A phenylalanine on a surface loop of LptB marked the binding site, with an arginine close by on the same loop and a largely nonpolar stretch of helix alongside. The target, LptB, is the ATP-binding subunit of the bacterial lipopolysaccharide export system, and the binder was a helical miniprotein of 90 residues. All structures and outcomes here were computed, and none was measured in an experiment.

Target sequence: MTTPLLVVEHLTMRFGGLVAVDDLSFTAMDWKITAIIGPNGAGKTTVFNCLTGFYRPTVGRLTFHGRHGPVLLEREEGFRIPRHGIARTFQNIRLFANMTALENLVVAQHNELMRASGYTVLGLIGWKGYREAERRAVDLARYWLDRMGLLPRADWQAGALPYGEQRKLEIARAMCTRPRLLCLDEPAAGLNPRETAELADLLVEIRDRENIGILLIEHDMSMVMRISDHIVVLDHGRKISEGTPESVRNDPVVIKAYLGESAEEELPEEVAEDLARTGGGS

Starting binder: MEEEEEREEREEVERRIQELIRKVEDIMESGANEEDYEKAAELVEELIKLMREFRRNGGVNPEVKIQFYKLLVKFFEYEDYYYAYKNRRR

Co-folded model of the target and the binder:
Amino acid sequence: MTTPLLVVEHLTMRFGGLVAVDDLSFTAMDWKITAIIGPNGAGKTTVFNCLTGFYRPTVGRLTFHGRHGPVLLEREEGFRIPRHGIARTFQNIRLFANMTALENLVVAQHNELMRASGYTVLGLIGWKGYREAERRAVDLARYWLDRMGLLPRADWQAGALPYGEQRKLEIARAMCTRPRLLCLDEPAAGLNPRETAELADLLVEIRDRENIGILLIEHDMSMVMRISDHIVVLDHGRKISEGTPESVRNDPVVIKAYLGESAEEELPEEVAEDLARTGGGS
Amino acid sequence: MEEEEEREEREEVERRIQELIRKVEDIMESGANEEDYEKAAELVEELIKLMREFRRNGGVNPEVKIQFYKLLVKFFEYEDYYYAYKNRRR
């Protein structure tokens, strides 16, 4: 049984005369991977910024079924949104490169540690509570390092890890906040095919084992087509296609949108393969 | 004698921690360009290392610890703003 985790209804975001997102509706489910794809400039990042409170939508309703019941994200102050269980990564890796992998994950749990520190008003009770909170923070960090295959390198400086491992660490950092919705901004960017495959396997494992929804944006279809349960395709701020990977891959509207981009970028792998088949005789 | 030296060392590290907190706050209030963000992040890394080292040496008083975690909350909000802004044109 899947339940709507996030319901986006008629989301519109204007910047003066520019309509960056235009009447977008979709849902994201717990236990599922939902991908938002499209050419650069299609509005993907604007959608994430609306969901995470950086932008207040011009119109639209954004209902999130968080830890404490339904919340209207368009009415929340941005700093409150993570408390409801939404974690977001960005395209750029944001790790403390000169701190260890373990330290990065412990520091990400700062809200729980601050709460434990604030309970030391009397001094006598709070010391034990804070030490227990630190142990739990280290235990959770070690758990996620293990899930990423990084536990043996827990004491390495994060910046010394290969780039693909830094991406895994950033996702682990997000998971240390115990999210209900994990929002990933082009997590495969800059990865080679092997690293992309490893990331894909990791996200599938997280979807299958951690009662959460995953919402990701990607420009490149290759990983998205492998792991997504549902795909929303944006172009010029509007939804132009939606469905399963198979349905979206074959949608002529989607192919046309990516061909319009091709003058400045290589075609997505899935589109390039489709075009090549007309000449290859398979 | 030994107790007095330890107290003076603790107070000196606590002053350094509070100085770094103020510096980070000043940067975050002044702007969020790449140079500002990178400098703030560098100082936050130094803060975290001092807090770890000081814990080995008996820990900081609770008030300074609370100030430190309050700064981390502010810094992570600032970091979110920086990256959201940086990526807004995609």
């Amino acid at each position: 049984m899947t339940t709507p985790l996030l319901v986006v209804e008629h989301l519109t975001m204007r910047f003066g005369g520019l309509v960056a997102v235009d009447d977008l509706s979709f849902t994201a489910m717990d236990w599922k991977i939902t991908a938002i794809i499209g050419p650069n400039g299609a509005g993907k990042t604007t959608v994430f910024n609306c969901l995470t409170g950086f932008y207040r939508p011009t119109v639209g309703r954004l209902t999130f079924h968080g830890r404490h019941g339904p919340v209207l994200l368009e009415r929340e102050e941005g700093f409150r949104i993570p408390r409801h269980g939404i974690a977001r990564t960005f395209q750029n890796i944001r790790l403390f490169a000169n701190m260890t992998a373990l330290e990065n994950l412990v520091v990400a749990q700062h809200n729980e540690l601050m709460r434990a520190s604030g309970y030391t008003v009397l001094g006598l009770i709070g010391w034990k509570g804070y030490r227990e909170a630190e142990r739990r923070a280290v235990d959770l960090a070690r758990y996620w390092l293990d899930r990423m295959g990084l536990l043996p390198r827990a004491d390495w400086q994060a910046g010394a890890l290969p780039y693909g491992e830094q991406r895994k660490l950033e996702i682990a950092r997000a998971m240390c906040t115990r999210p209900r919705l994990l929002c990933l901004d082009e997590p495969a960017a800059g990865l080679n095919p092997r690293e992309t495959a490893e990331l894909a396997d990791l996200l599938v494992e997280i979807r299958d084992r951690e009662n959460i929804g995953i919402l990701l944006i990607e420009h490149d279809m290759s990983m998205v087509m492998r792991i997504s349960d549902h795909i929303v395709v944006l172009d010029h701020g509007r939804k132009i296609s939606e469905g399963t990977p198979e349905s979206v891959r074959n949608d002529p509207v989607v192919i046309k949108a990516y061909l319009g981009e091709s003058a400045e970028e290589e075609l997505p792998e899935e589109v390039a393969e489709d075009l090549a088949r007309t000449g290859g005789g398979s | 004698m030994e107790e007095e030296e330890e107290r003076e060392e603790r107070e000196e590290v606590e002053r350094r921690i509070q100085e770094l907190i103020r510096k980070v706050e000043d940067i975050m209030e002044s702007g969020a360009n790449e140079e500002d963000y990178e400098k703030a992040a560098e100082l936050v890394e130094e803060l975290i290392k001092l807090m770890r080292e000081f814990r080995r040496n008996g820990g900081v008083n609770p008030e300074v610890k609370i100030q430190f975690y309050k700064l981390l909350v502010k810094f992570f909000e600032y970091e979110d703003y920086y990256y959201a802004y940086k990526n807004r044109r995609r």

The starting design, which served as the first baseline, met the target with its second and third helices. Both lay against the target's loop phenylalanine, Phe96, and the third ran from target Ser117 and Tyr130 at one end to Phe54 at the other.

The first trial was E79L. Binder Glu79, on the third helix, rested against target Arg94 and formed salt bridges with it and with Arg173. The replacement was predicted to be severely damaging, and the variant could not be placed reliably on the target. Leucine has no charge to offer the arginines, which suggested that this pocket needed an acidic partner.

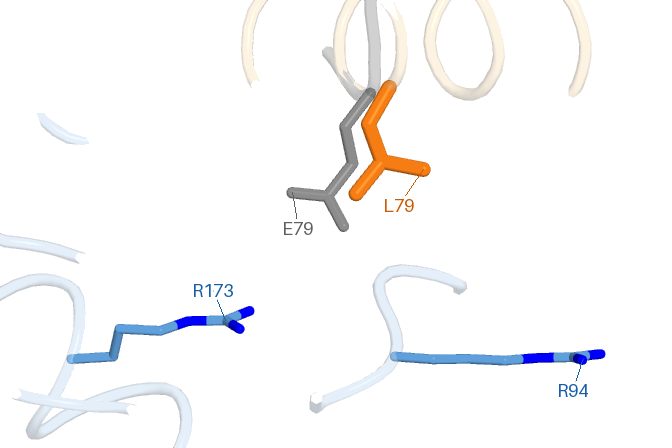
E79L beside target Arg94 and Arg173, with the old side chain in gray, the new one in orange and the target's residues in blue. Throughout, dashed lines are the polar contacts of just the one model drawn; the text counts only contacts that most of the models share.

F75M changed a third-helix phenylalanine that leaned on target Phe96. The calculation disfavored it, and no trustworthy binding arrangement emerged. Methionine is also nonpolar, but its flexible chain was probably a poor substitute for a flat, rigid ring against another aromatic.

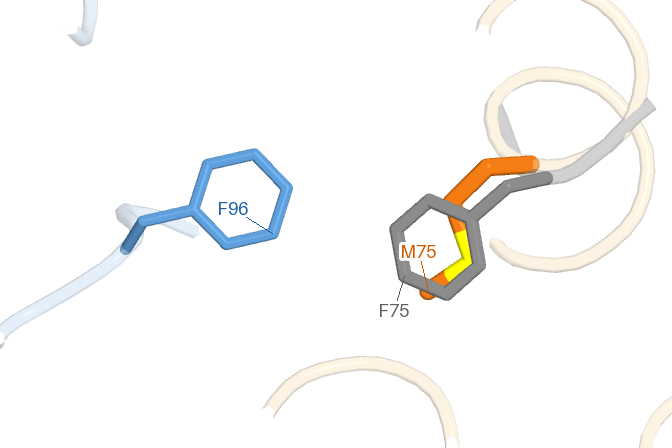
F75M near target Phe96, with the variant laid onto the earlier design's pose.

One turn back along the helix, L72M replaced a leucine that touched target His110. This variant ranked lower than the baseline, and its position on the target was again uncertain. With no dependable contacts to read, the loss of leucine's compact, branched shape was only a possible explanation.

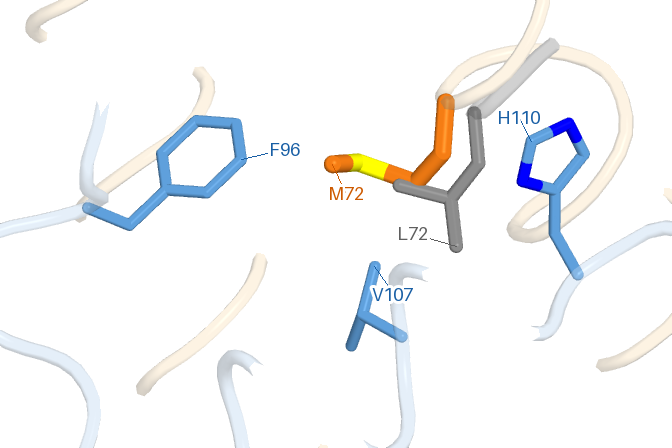
L72M with target Phe96, Val107 and His110.

R52W moved to the second helix, where binder Arg52 lay against target Glu103 and made a salt bridge with it. Predicted affinity rose, and the variant became the baseline. The tryptophan stayed against Glu103 and also reached target Met99, Val106 and Val107, so covering this nonpolar patch was apparently worth more than the ion pair. Nearby, binder Glu45 shifted its backbone hydrogen bonding from target Ala97 to Asn98 and Met99, while binder Phe76 lost touch with Val107.

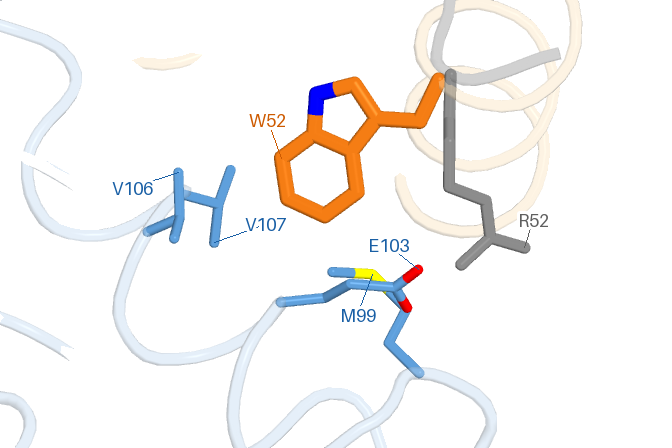
R52W among target Met99, Glu103, Val106 and Val107.

E45K reversed the charge of that second-helix glutamate, which sat against target Phe96, Asn98 and Met99 and hydrogen bonded to the backbone of the latter two. Predicted affinity fell steeply, and the calculation found no convincing complex. A carboxylate can accept hydrogen bonds from backbone NH groups and a lysine amine cannot, so the replacement probably removed an anchor on the loop.

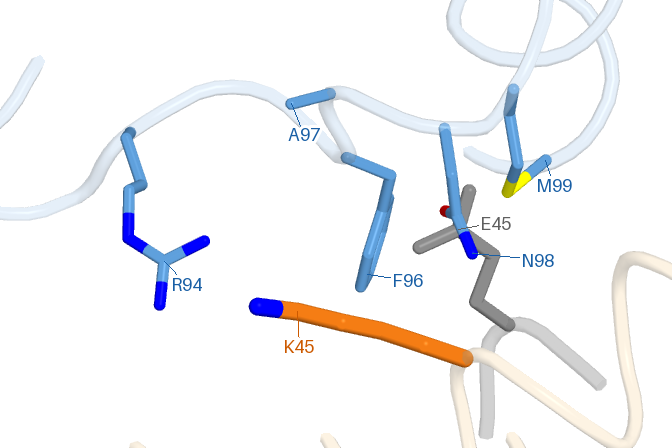
E45K beside target Arg94, Phe96, Ala97, Asn98 and Met99.

In F76S, the binder residue was a third-helix phenylalanine that bridged target Phe96 and His110. The change was computed to be highly unfavorable, with no reliable docking. A small, polar serine would be expected to leave a hollow between the target's loop and helix where the ring had been.

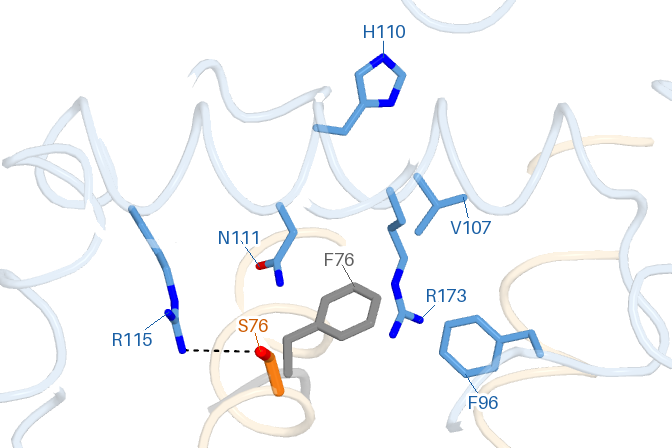
F76S with target Phe96, Val107, His110, Asn111, Arg115 and Arg173.

Y69W exchanged one aromatic for another on the third helix. Binder Tyr69 lay among target His110, Leu113, Met114 and Tyr130, and hydrogen bonded to Tyr130. The calculation favored the replacement, which joined R52W in the baseline. Tryptophan kept a hydrogen bond to Tyr130, though it no longer packed against that residue, and it added Val107 to the contacts with His110, Leu113 and Met114. Its broader ring seemed to fit this helical face better. Binder Phe76 also regained Val107, while a few other contacts lapsed, including that of binder Leu72 with His110.

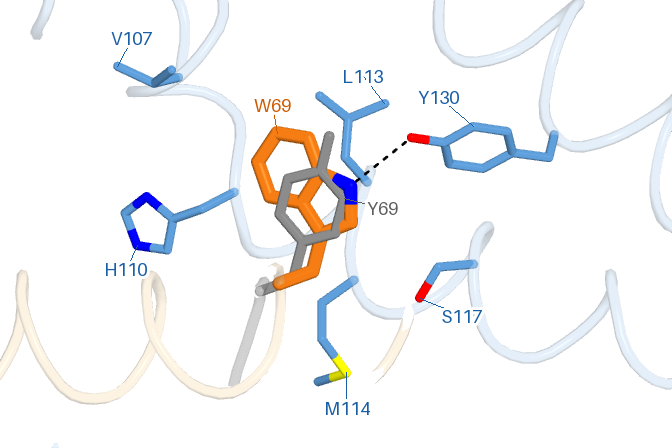
Y69W with target Val107, His110, Leu113, Met114, Ser117 and Tyr130.

N87S, near the end of the third helix, shortened an asparagine that hydrogen bonded to target Asn92. It was computed to be unfavorable. The serine bonded to target Asn49 instead, and target Phe54 traded its contact with binder Tyr85 for one with binder Asp80. The longer amide may have held the helix end in a better position.

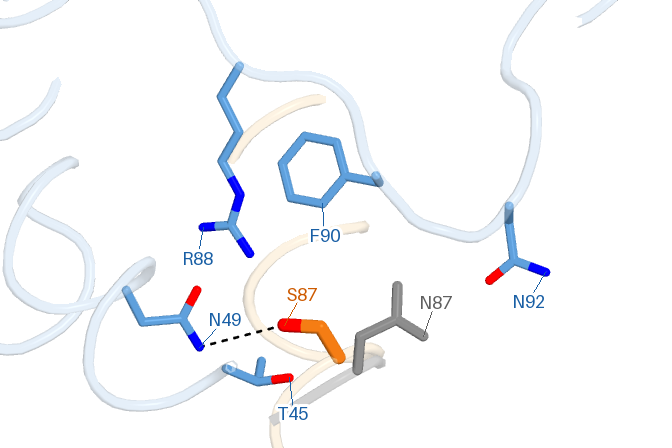
N87S with target Thr45, Asn49, Arg88, Phe90 and Asn92.

R90Q altered the binder's C-terminal residue, just beyond the helix. This arginine hydrogen bonded to target Thr45 and Gln91, rested on Gln91, and formed salt bridges with Asp185 and Glu186. Predicted affinity fell. Glutamine only grazed Thr45, and the same exchange of partners occurred at target Phe54. A shorter, neutral side chain could not pair with the target's acids, which was the likely cost.

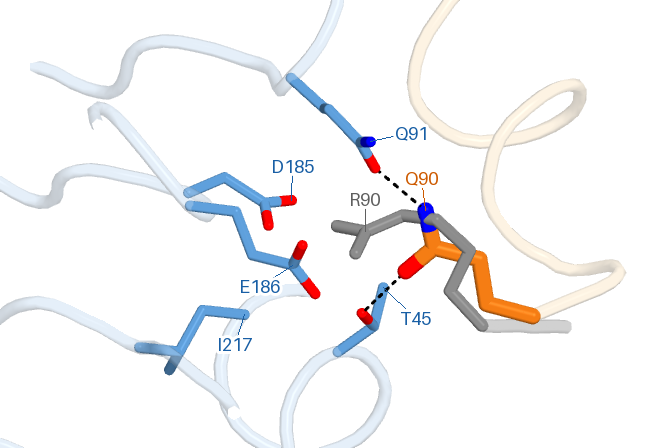
R90Q with target Thr45, Gln91, Asp185, Glu186 and Ile217.

K86R kept the positive charge at a third-helix position where lysine only brushed target Asn92. The variant ranked lower. Arginine made equally faint contact, so the position's own contacts did not explain the result. Indirect effects may have contributed, since binder Arg90 stopped packing against target Gln91 and binder Asp80 again took the place of Tyr85 at target Phe54.

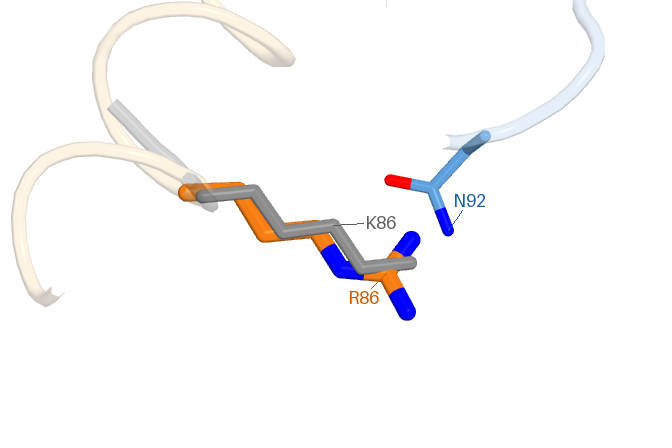
K86R next to target Asn92.

I66L, near the start of the third helix, replaced an isoleucine lying on target Ser117 and Gly118. This was predicted to be advantageous and was carried forward with the two tryptophans. Leucine retained those contacts and extended to target Val121, and binder Val73 picked up target Asn111. Because leucine branches farther from the backbone, it plausibly reached better across this shallow surface, and it is also generally more comfortable in a helix.

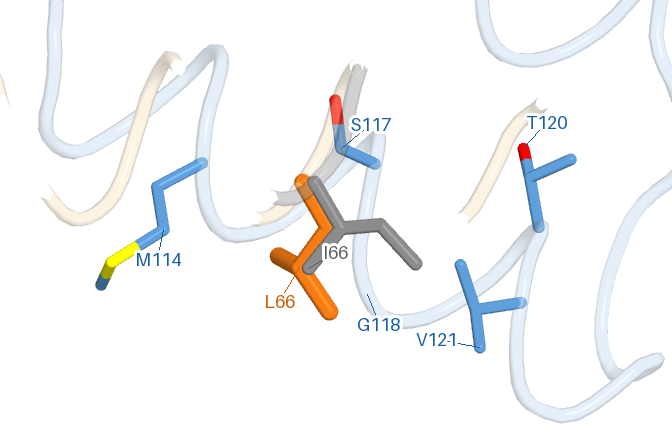
I66L with target Met114, Ser117, Gly118, Thr120 and Val121.

W69Y restored the original tyrosine, now with Leu66 in place. Binder Trp69 had been touching target Val107, His110, Leu113 and Met114 and hydrogen bonding to Tyr130. The reversal was disfavored by the calculation. Tyrosine kept the hydrogen bond and packed against Tyr130 again, but it gave up Val107. Binder Leu72 moved from Val107 to His110, and binder Val73 lost Asn111. Since both aromatics made the hydrogen bond, tryptophan's advantage more likely came from its shape and reach.

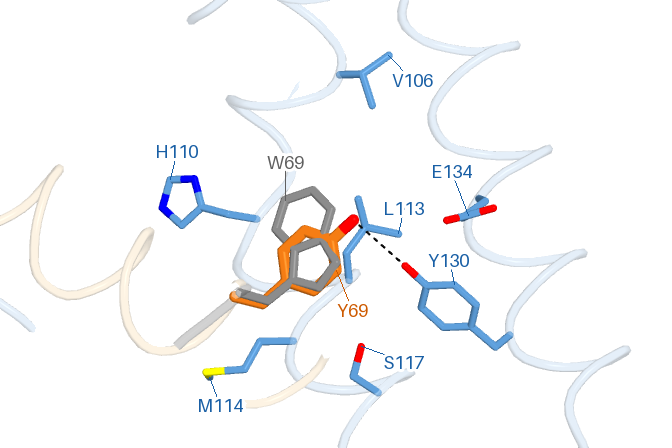
W69Y with target Val106, His110, Leu113, Met114, Ser117, Tyr130 and Glu134.

F76L returned to binder Phe76, which in this baseline touched target Phe96, Val107 and His110. The variant ranked far lower. Leucine kept only His110, and the start of the third helix shifted away from target Ser117 and Thr120 toward Leu124 and Ile125. Taken with the serine result, this implied that nonpolar character alone was insufficient, and that the position needed the size or flatness of a ring to span the loop and helix.

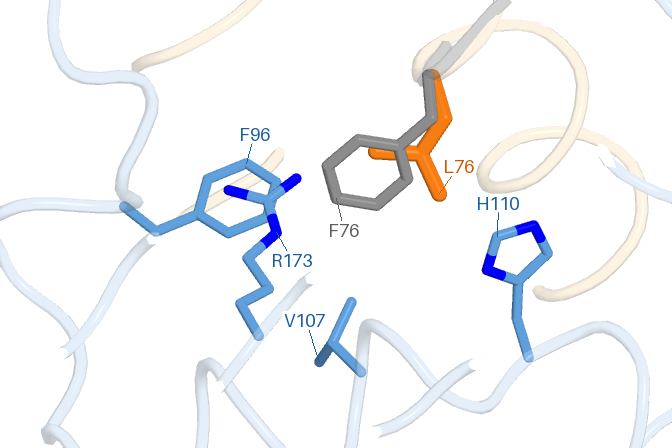
F76L with target Phe96, Val107, His110 and Arg173.

D80S removed the charge from a third-helix aspartate that formed a salt bridge with target Arg94. Predicted affinity fell. Serine still hydrogen bonded to Arg94, but a neutral hydroxyl was presumably a weaker partner than a carboxylate. Among smaller adjustments elsewhere, binder Leu66 lost its contact with target Val121.

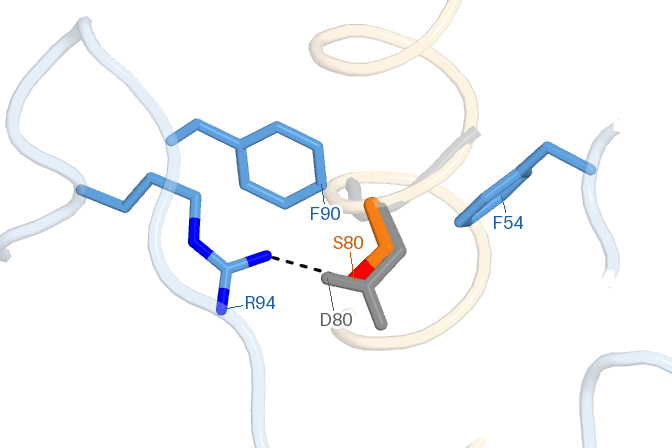
D80S with target Phe54, Phe90 and Arg94.

Y83D put an acid in place of a third-helix tyrosine that lay across target Phe90, Asn92 and Arg94. It was predicted to be very damaging. Aspartate touched only Phe90 and made no salt bridge with Arg94, and binder Ala84 lost its own contact with Phe90. A nearby positive charge evidently did not make up for removing the ring that covered this part of the loop.

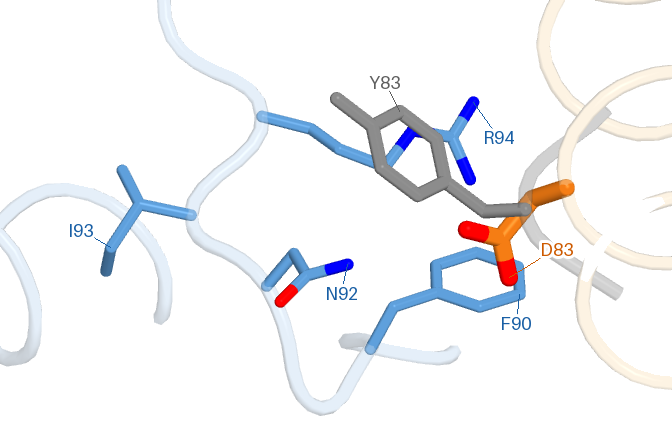
Y83D with target Phe90, Asn92, Ile93 and Arg94.

K70Y replaced a third-helix lysine that rested on target Met114. The calculation strongly disfavored it. Tyrosine also rested on Met114, and the only other change was a new hydrogen bond from binder Arg90 to target Thr45, so the contacts did not account for the large drop.

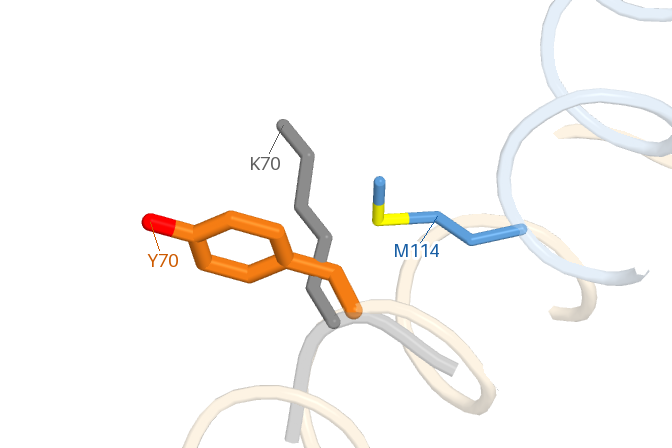
K70Y beside target Met114.

The best design overall carried R52W, I66L and Y69W. It ranked far higher than the starting design, and its interface was predicted with confidence.

Final binder: MEEEEEREEREEVERRIQELIRKVEDIMESGANEEDYEKAAELVEELIKLMWEFRRNGGVNPEVKLQFWKLLVKFFEYEDYYYAYKNRRR

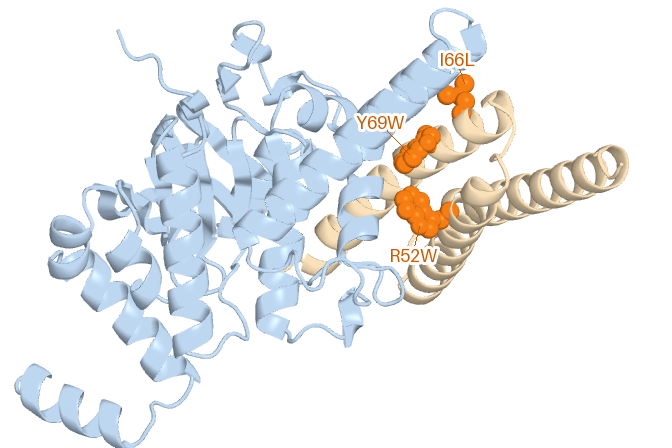
The whole final complex, with the target in pale blue, the binder in pale orange and the side chains that differ from the start as orange spheres.

The predictions favored a binder that surrounded target Phe96 and the adjoining helix with well-fitted nonpolar side chains. That meant phenylalanines at binder positions 75 and 76, tryptophan at 69 against target Val107, His110, Leu113 and Met114, and leucines at 66 and 72. Tryptophan was also preferred at 52, although in the final model it touched only target Glu103, leaving the reason for its benefit less certain.

Around that core, the calculations favored acids at binder position 45, for the target loop near Asn98, and at 79 and 80, for target Arg94. Toward the binder's C-terminus they preferred Tyr83 over the target's Phe90 to Arg94 stretch, Asn87 beside target Asn92, and Arg90 near target Glu186. The changes to avoid, by these predictions, were shrinking binder Phe76 or Tyr83, removing or reversing those charges, and putting methionine at 72 or 75. Lysine also ranked above tyrosine at 70 and arginine at 86, for reasons the modelled contacts left unclear.